# Side-chain substitutions in a minibinder against a Trichoderma lectin domain

## The starting design

The target is a ricin B lectin domain-containing protein from Trichoderma, and the starting design is an 88-residue minibinder.

Target sequence: MTEKTDDSSTAFTQFTPETSEPTVVGEPWDGRRYAIPWPGNKYNIFMNDTNRVICSNDAGDLYVYDIDCDVNKQQTWLCAEKNGYFGFVNTHSGRFMGHNNADKLHSATFHHEAWELMTVRKHPEGGYELLMPHWWHTLKKLCVLEGSDNVVLRQHVTTLWQFVKVD

Starting sequence: GLFAQLLKQIKNVIKTSGDSATKLQNKLKPLVEKYSKAAGISVDDMHKAGDDVIDLSRKGKQNKAKKAAEKFVKKQAAKAGFADDVPN

Structure prediction before any mutation:
Amino acid sequence: MTEKTDDSSTAFTQFTPETSEPTVVGEPWDGRRYAIPWPGNKYNIFMNDTNRVICSNDAGDLYVYDIDCDVNKQQTWLCAEKNGYFGFVNTHSGRFMGHNNADKLHSATFHHEAWELMTVRKHPEGGYELLMPHWWHTLKKLCVLEGSDNVVLRQHVTTLWQFVKVD
Amino acid sequence: GLFAQLLKQIKNVIKTSGDSATKLQNKLKPLVEKYSKAAGISVDDMHKAGDDVIDLSRKGKQNKAKKAAEKFVKKQAAKAGFADDVPN
């Protein structure tokens, strides 16, 4: 067992009978190298255990879609910092992830203000929660609900995310 | 009265904060703390009303934000039996 690892893989084993994912054993199942998010770097943000990444379009919608090199800038996010919080800027639009008054998410503003402040929290099952403070009182989580591709804000629904550095 | 004072202070915040969500939230938060205790308005209701004010102000709709604040405070005053504190 590796004492210090920079990926989320843990005691994955290949001794399960009939297991068919040898490239996942001891490594991420997709060969991706997961990173800890930090200001100044660009990332694709994967929904954990999928090939789907957070995207935005010119309308400012925030959704998950299969990673696609033809729209790489729409799927790439610059991690920024303000007042000890993170923010994520779409490299295509230059707009921050943020929320509205109804817990809907978008990438719609060029400013990093109260509704675009974010933090990340590493989860014991691997990956991260993406969090937005609400009135400095409640942390709400970026998540994808069953049956939808939209990224929305909920207090009690968990989606795990993984960061893959771009550059 | 208490509710009239709350409404006056919210309107001043809208007037002085422009379209900045940070300024709006920071100036409204002390009002949430003070008047949730003093007037018995739930913090959740205050936060929701504040979000609506912030959303309208970010869209440049300050007059609509003030009207939303009026509607909210009138509703809370009526619930508390002080409808006369916030006349039309």

The binder rests on the target through helices 2 and 3. Its Gln25, Leu28, Lys29, His47, Asp51 and Ile54 surround the target's loop residue Trp135, while Asp51, Ile54, Asp55 and Arg58 lie against a second loop tryptophan, Trp115.

All structures are computer models, and all effects on binding are predictions made from them. Each variant is compared with the baseline, the best design up to that point.

## Gln25→Asn and Lys29→Leu

The predicted interface with Gln25→Asn and Lys29→Leu is far worse than the baseline's. No reliable pose emerges. In the baseline, both helix 2 residues touch the target's Trp135, and Lys29 hydrogen-bonds to its backbone. Asparagine may fall short, and leucine's side chain cannot donate that bond.

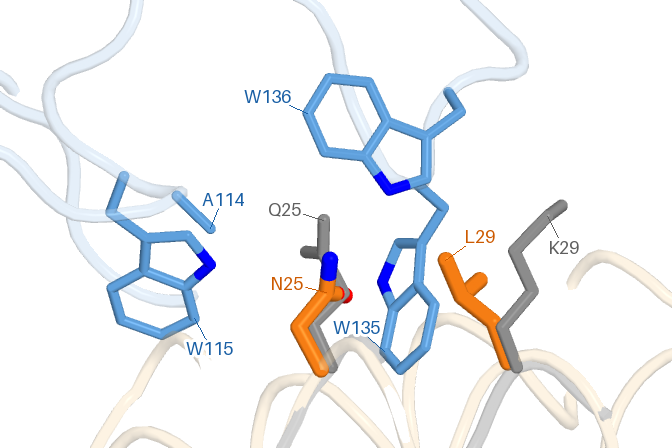
Gln25→Asn and Lys29→Leu, overlaid on the baseline pose near target Trp135 and Trp136, with old side chains gray, new ones orange and target residues blue. In every panel, a dashed line is a polar contact in that particular model; the text goes by what most predictions agree on, which may be fewer bonds.

## Leu28→Phe and His47→Trp

Leu28→Phe with His47→Trp sends predicted binding sharply downward. The binder's placement becomes uncertain. Leu28 in helix 2 and His47 in helix 3 both lie against the target's Trp135, so enlarging them together may overcrowd it.

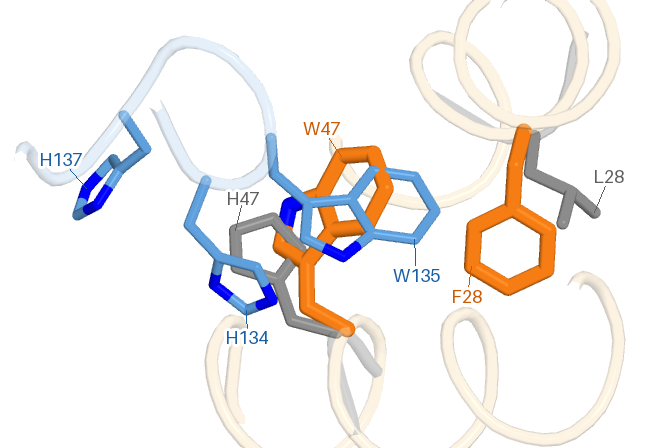
Leu28→Phe and His47→Trp, overlaid on the baseline pose by target His134, Trp135 and His137.

## Lys29→Glu and Asp52→Ile

When Lys29→Glu and Asp52→Ile are introduced, the complex is expected to be much weaker. The model finds no dependable arrangement. Glutamate cannot replace lysine as a donor to the target's Trp135 backbone, and isoleucine lacks the group through which Asp52, in helix 3, bonds to the target's Asn101.

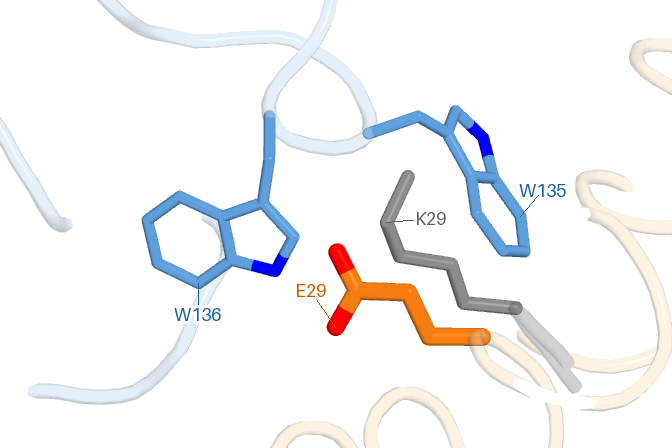
Lys29→Glu, overlaid on the baseline pose beside target Trp135 and Trp136.

## Asp51→Leu and Asp55→Gln

Asp51→Leu and Asp55→Gln give an interface predicted to be worse than the baseline's. Both helix 3 positions still touch the target's Asn101 and Trp115, but Leu51 only rests against His134 and Trp135, where aspartate made hydrogen bonds. The binder's Ile54 also loses Trp135. These losses apparently outweigh new contacts from the binder's Ala21 and Gln25 to Trp115.

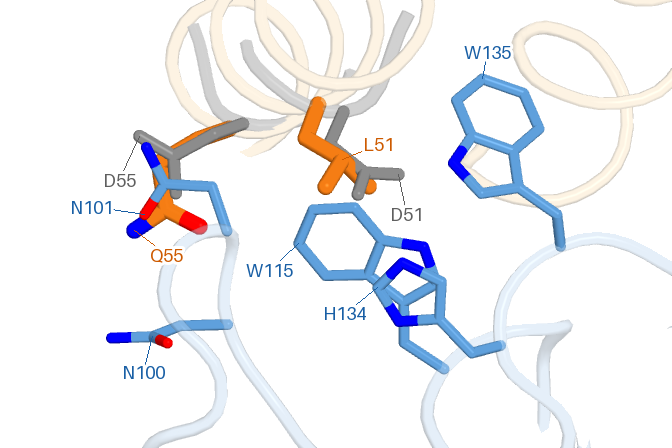
Asp51→Leu and Asp55→Gln among target Asn101, Trp115, His134 and Trp135.

## Ala21→Asn and Asp55→His

Computed binding falls steeply with Ala21→Asn and Asp55→His. The resulting pose is unreliable. Ala21, in helix 2, bonds to the target's Glu113 through its backbone, and a larger side chain might disturb that close approach, although histidine could equally be responsible.

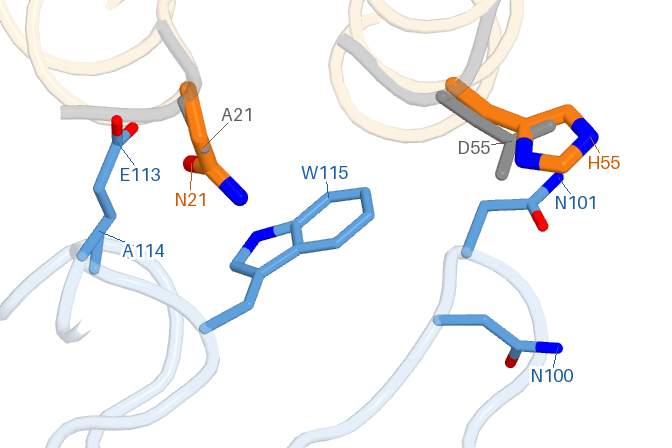
Ala21→Asn and Asp55→His near target Asn101, Glu113 and Trp115.

## Asp51→Leu and Asp55→Leu

With Asp51→Leu and Asp55→Leu, the modelled complex is far weaker. It has no well-defined pose, unlike the Leu51/Gln55 variant, which differs only at position 55. At least alongside Leu51, that position seems to prefer a polar group, perhaps because it adjoins the target's Asn101.

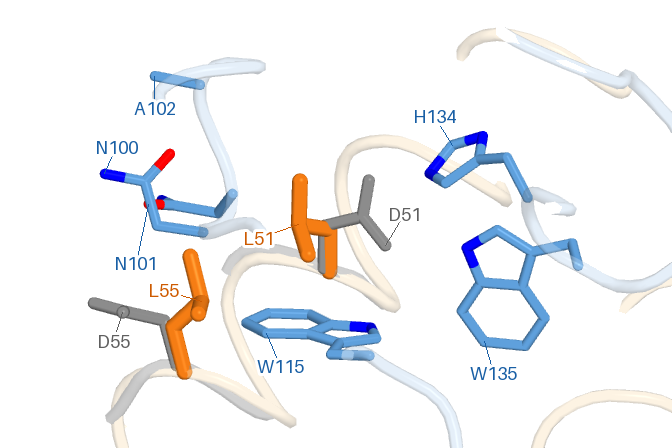
Asp51→Leu and Asp55→Leu, overlaid on the baseline pose near target Asn101, Trp115, His134 and Trp135.

## Asp19→Asn and Asp52→Leu

The interface bearing Asp19→Asn and Asp52→Leu is predicted to be poorer than the baseline's. Loop residue 19 loses its faint contact with the target's Glu113, and Leu52 only grazes Asn101, to which aspartate was hydrogen-bonded. That bond is the likelier cost. New packing of the binder's Gln25 on Trp136 and Val32 on Trp135 does not appear to compensate.

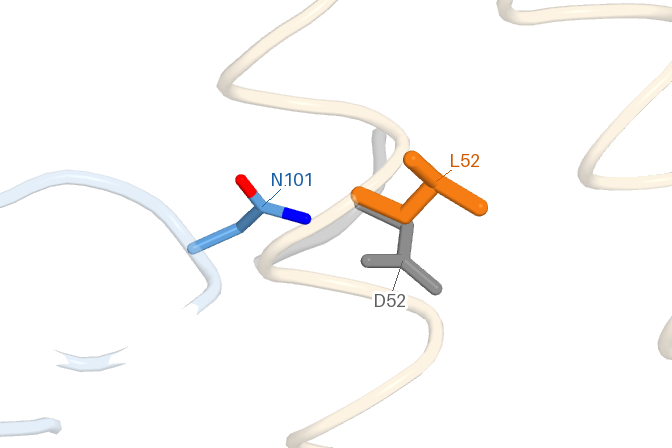
Asp52→Leu beside target Asn101.

## Asn26→Val and Asp55→Tyr

Asn26→Val with Asp55→Tyr moves predicted binding upward. In helix 2, Val26 packs against the target's Trp136, which asparagine scarcely reached, and the binder's Gln25 joins it. Tyr55 keeps the contacts with Asn101 and Trp115 and extends to Asn100. Tyrosine plausibly suits this mixed surface by offering both a ring and a polar tip, though the credit cannot be divided. Both substitutions enter the baseline.

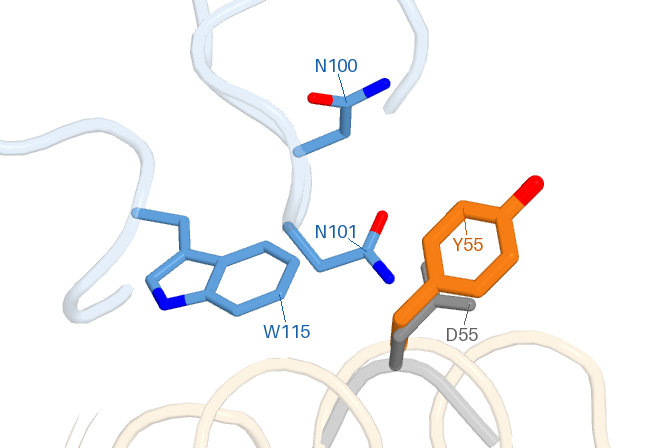
Asp55→Tyr with target Asn100, Asn101 and Trp115.

## Ser20→Thr and Arg58→Tyr

Once Ser20→Thr and Arg58→Tyr are introduced, the complex is predicted to be much weaker. No convincing pose remains. Arg58, in helix 3, lies on the target's Trp115 and forms a salt bridge with Glu116, which neutral tyrosine cannot reproduce. Threonine's extra methyl might also disturb the hydrogen bond from loop residue Ser20 to the target's Glu113.

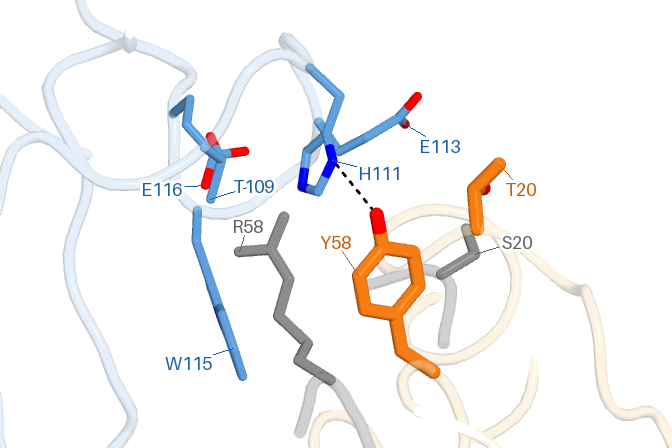
Ser20→Thr and Arg58→Tyr near target Glu113, Trp115 and Glu116.

## Ile54→Pro and Tyr55→Glu

Ile54→Pro and Tyr55→Glu yield a far poorer predicted interface than the baseline's. The model cannot place the binder with confidence. Proline probably distorts helix 3 where Ile54 spans the target's Trp115 and Trp135, while glutamate removes the neighbouring ring.

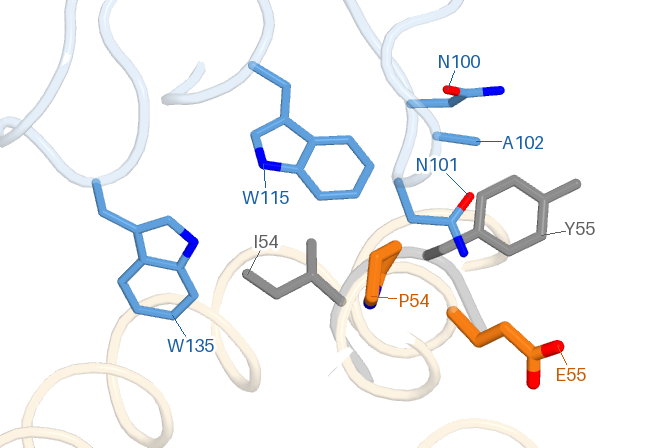
Ile54→Pro and Tyr55→Glu, overlaid on the baseline pose near target Asn101, Trp115 and Trp135.

## Leu28→His and Ile54→Thr

Expected binding drops sharply with Leu28→His and Ile54→Thr. His28 still touches the target's Trp135, but the smaller Thr54 reaches only Trp115. The binder's Lys29 loses its bond to the Trp135 backbone, although Asp51 gains packing on that residue. Two more polar side chains seem to make a poorer seat for the indole ring.

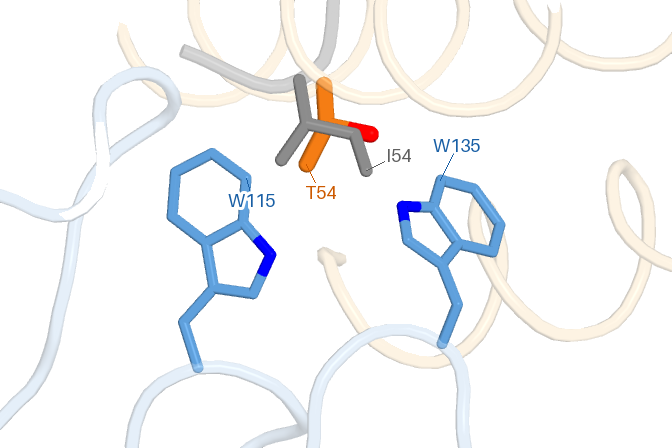
Ile54→Thr with target Trp115 and Trp135.

## Lys29→Phe and Ile54→Met

When Lys29→Phe and Ile54→Met are made, the computed complex is far weaker. Its geometry is uncertain. Phenylalanine cannot supply lysine's bond to the target's Trp135 backbone, and flexible methionine may fit between the tryptophans less snugly than branched isoleucine.

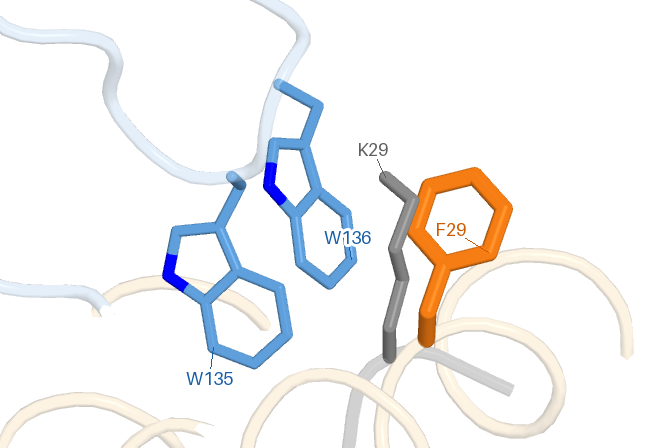
Lys29→Phe beside target Trp135 and Trp136.

## Gln25→Ile and Lys29→Leu

The interface with Gln25→Ile and Lys29→Leu is predicted to fall far below the baseline's. Again there is no trustworthy pose. Gln25 now lies across the target's Ala114, Trp135 and Trp136, and isoleucine may cover them poorly. Every replacement of Lys29 also removes a hydrogen-bond donor, a plausible common cause, though none is tested alone.

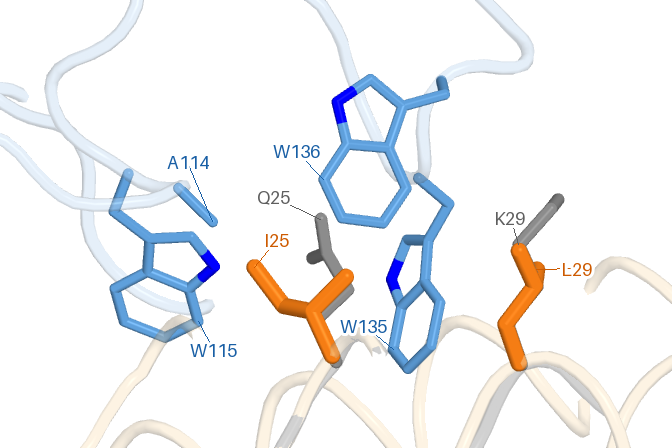
Gln25→Ile and Lys29→Leu, overlaid on the baseline pose near target Ala114, Trp135 and Trp136.

## Ala21→Gln and Ile54→Ala

Ala21→Gln with Ile54→Ala pushes predicted binding steeply downward. The binder finds no settled position. Alanine at 54 probably leaves a gap between the target's Trp115 and Trp135, while glutamine adds bulk where the binder's backbone meets Glu113.

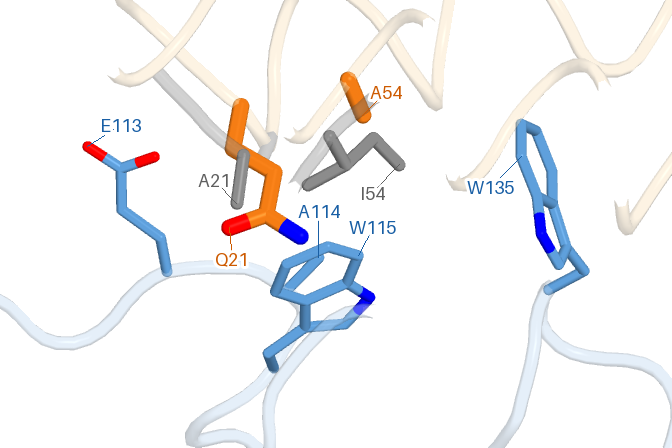
Ala21→Gln and Ile54→Ala near target Glu113, Trp115 and Trp135.

## Leu28→Phe and Tyr55→Val

With Leu28→Phe and Tyr55→Val in place, the complex is expected to be much weaker. The pose is again doubtful. Valine lacks tyrosine's reach across the target's Asn100, Asn101 and Trp115, and phenylalanine may fit against Trp135 less well than leucine.

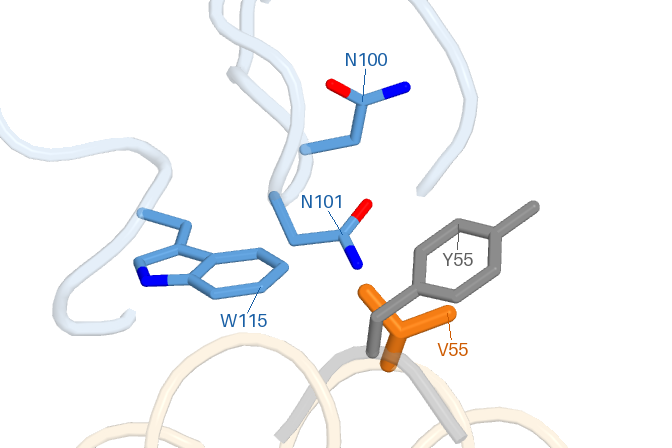
Tyr55→Val with target Asn100, Asn101 and Trp115.

## Lys23→Ala and His47→Tyr

Lys23→Ala and His47→Tyr give a predicted interface better than the baseline's. Position 23, in helix 2, has no persistent target contact in either form, and Tyr47 touches the target's Trp135 and His137 as histidine did. The contacts therefore do not explain the gain. The larger ring may cover these residues better, or alanine may stabilize its helix. Both substitutions are carried forward.

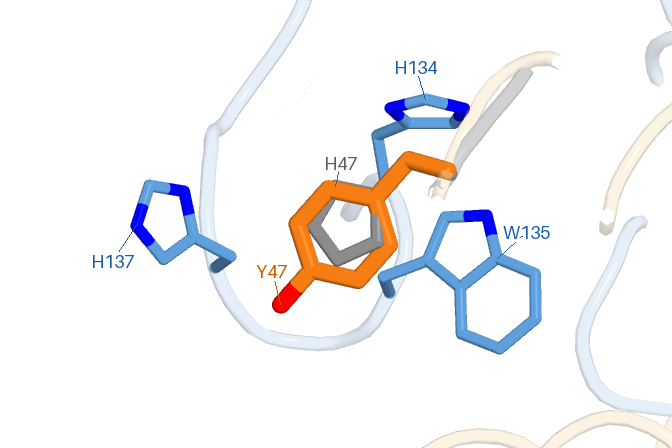
His47→Tyr with target His134, Trp135 and His137.

## Thr22→Gln and Leu28→Trp

Computed binding declines sharply with Thr22→Gln and Leu28→Trp. In helix 2, Gln22 keeps its backbone bond to the target's Glu113 but loses threonine's bond to the Ala114 backbone. Trp28 still touches Trp135, yet the binder's Lys29 loses both its bond and its packing there, suggesting that the bulky ring displaces it. The binder's Asp51 also leaves Trp115, while Ala21 gains contact with it.

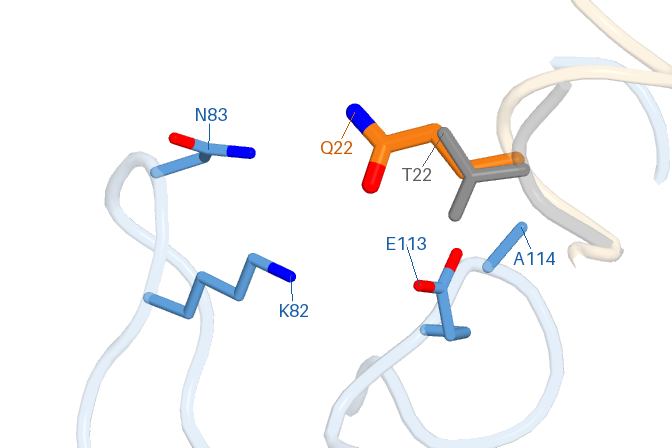
Thr22→Gln near target Glu113 and Ala114.

## The resulting design

The best design carries Lys23→Ala, Asn26→Val, His47→Tyr and Asp55→Tyr. Its interface is modelled with confidence, and it is predicted to bind far better than the starting design.

Final sequence: GLFAQLLKQIKNVIKTSGDSATALQVKLKPLVEKYSKAAGISVDDMYKAGDDVIYLSRKGKQNKAKKAAEKFVKKQAAKAGFADDVPN

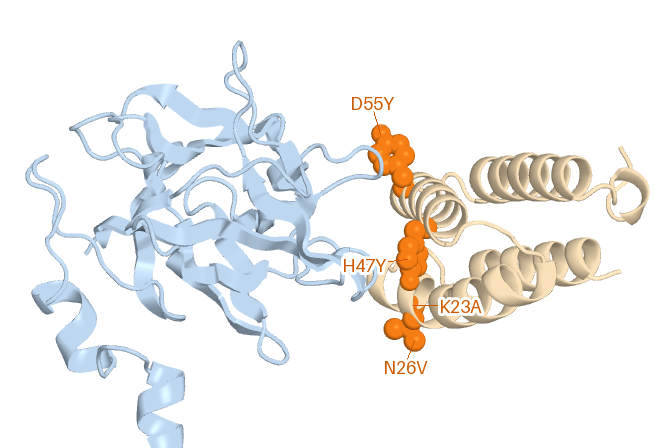
The final complex, with the target pale blue, the binder pale orange and side chains that differ from the start as orange spheres.

## What the target asks of a binder

The predictions favor a binder that packs closely around the target's Trp115 and Trp135 while preserving the nearby polar bonds. Because substitutions come in pairs, individual preferences remain inferences.

Medium-sized aliphatic residues are favored at binder positions 28 and 54, with Gln25 lying over the target's Ala114, Trp135 and Trp136. Around this centre, the preferred design has Val26 against Trp136, Tyr47 against Trp135 and His137, and Tyr55 across Asn100, Asn101 and Trp115.

The polar anchors worth keeping are the binder's Lys29 to the Trp135 backbone, Asp51 to His134 and Trp135, Asp52 to Asn101, and Arg58 to Glu116. Small residues at binder positions 20 to 22 secure the target's Glu113 and Ala114.

The predictions argue against trading these anchors for hydrophobic side chains, placing a ring at 28, enlarging 21 or 22, replacing Ile54, or putting a purely aliphatic residue at 55.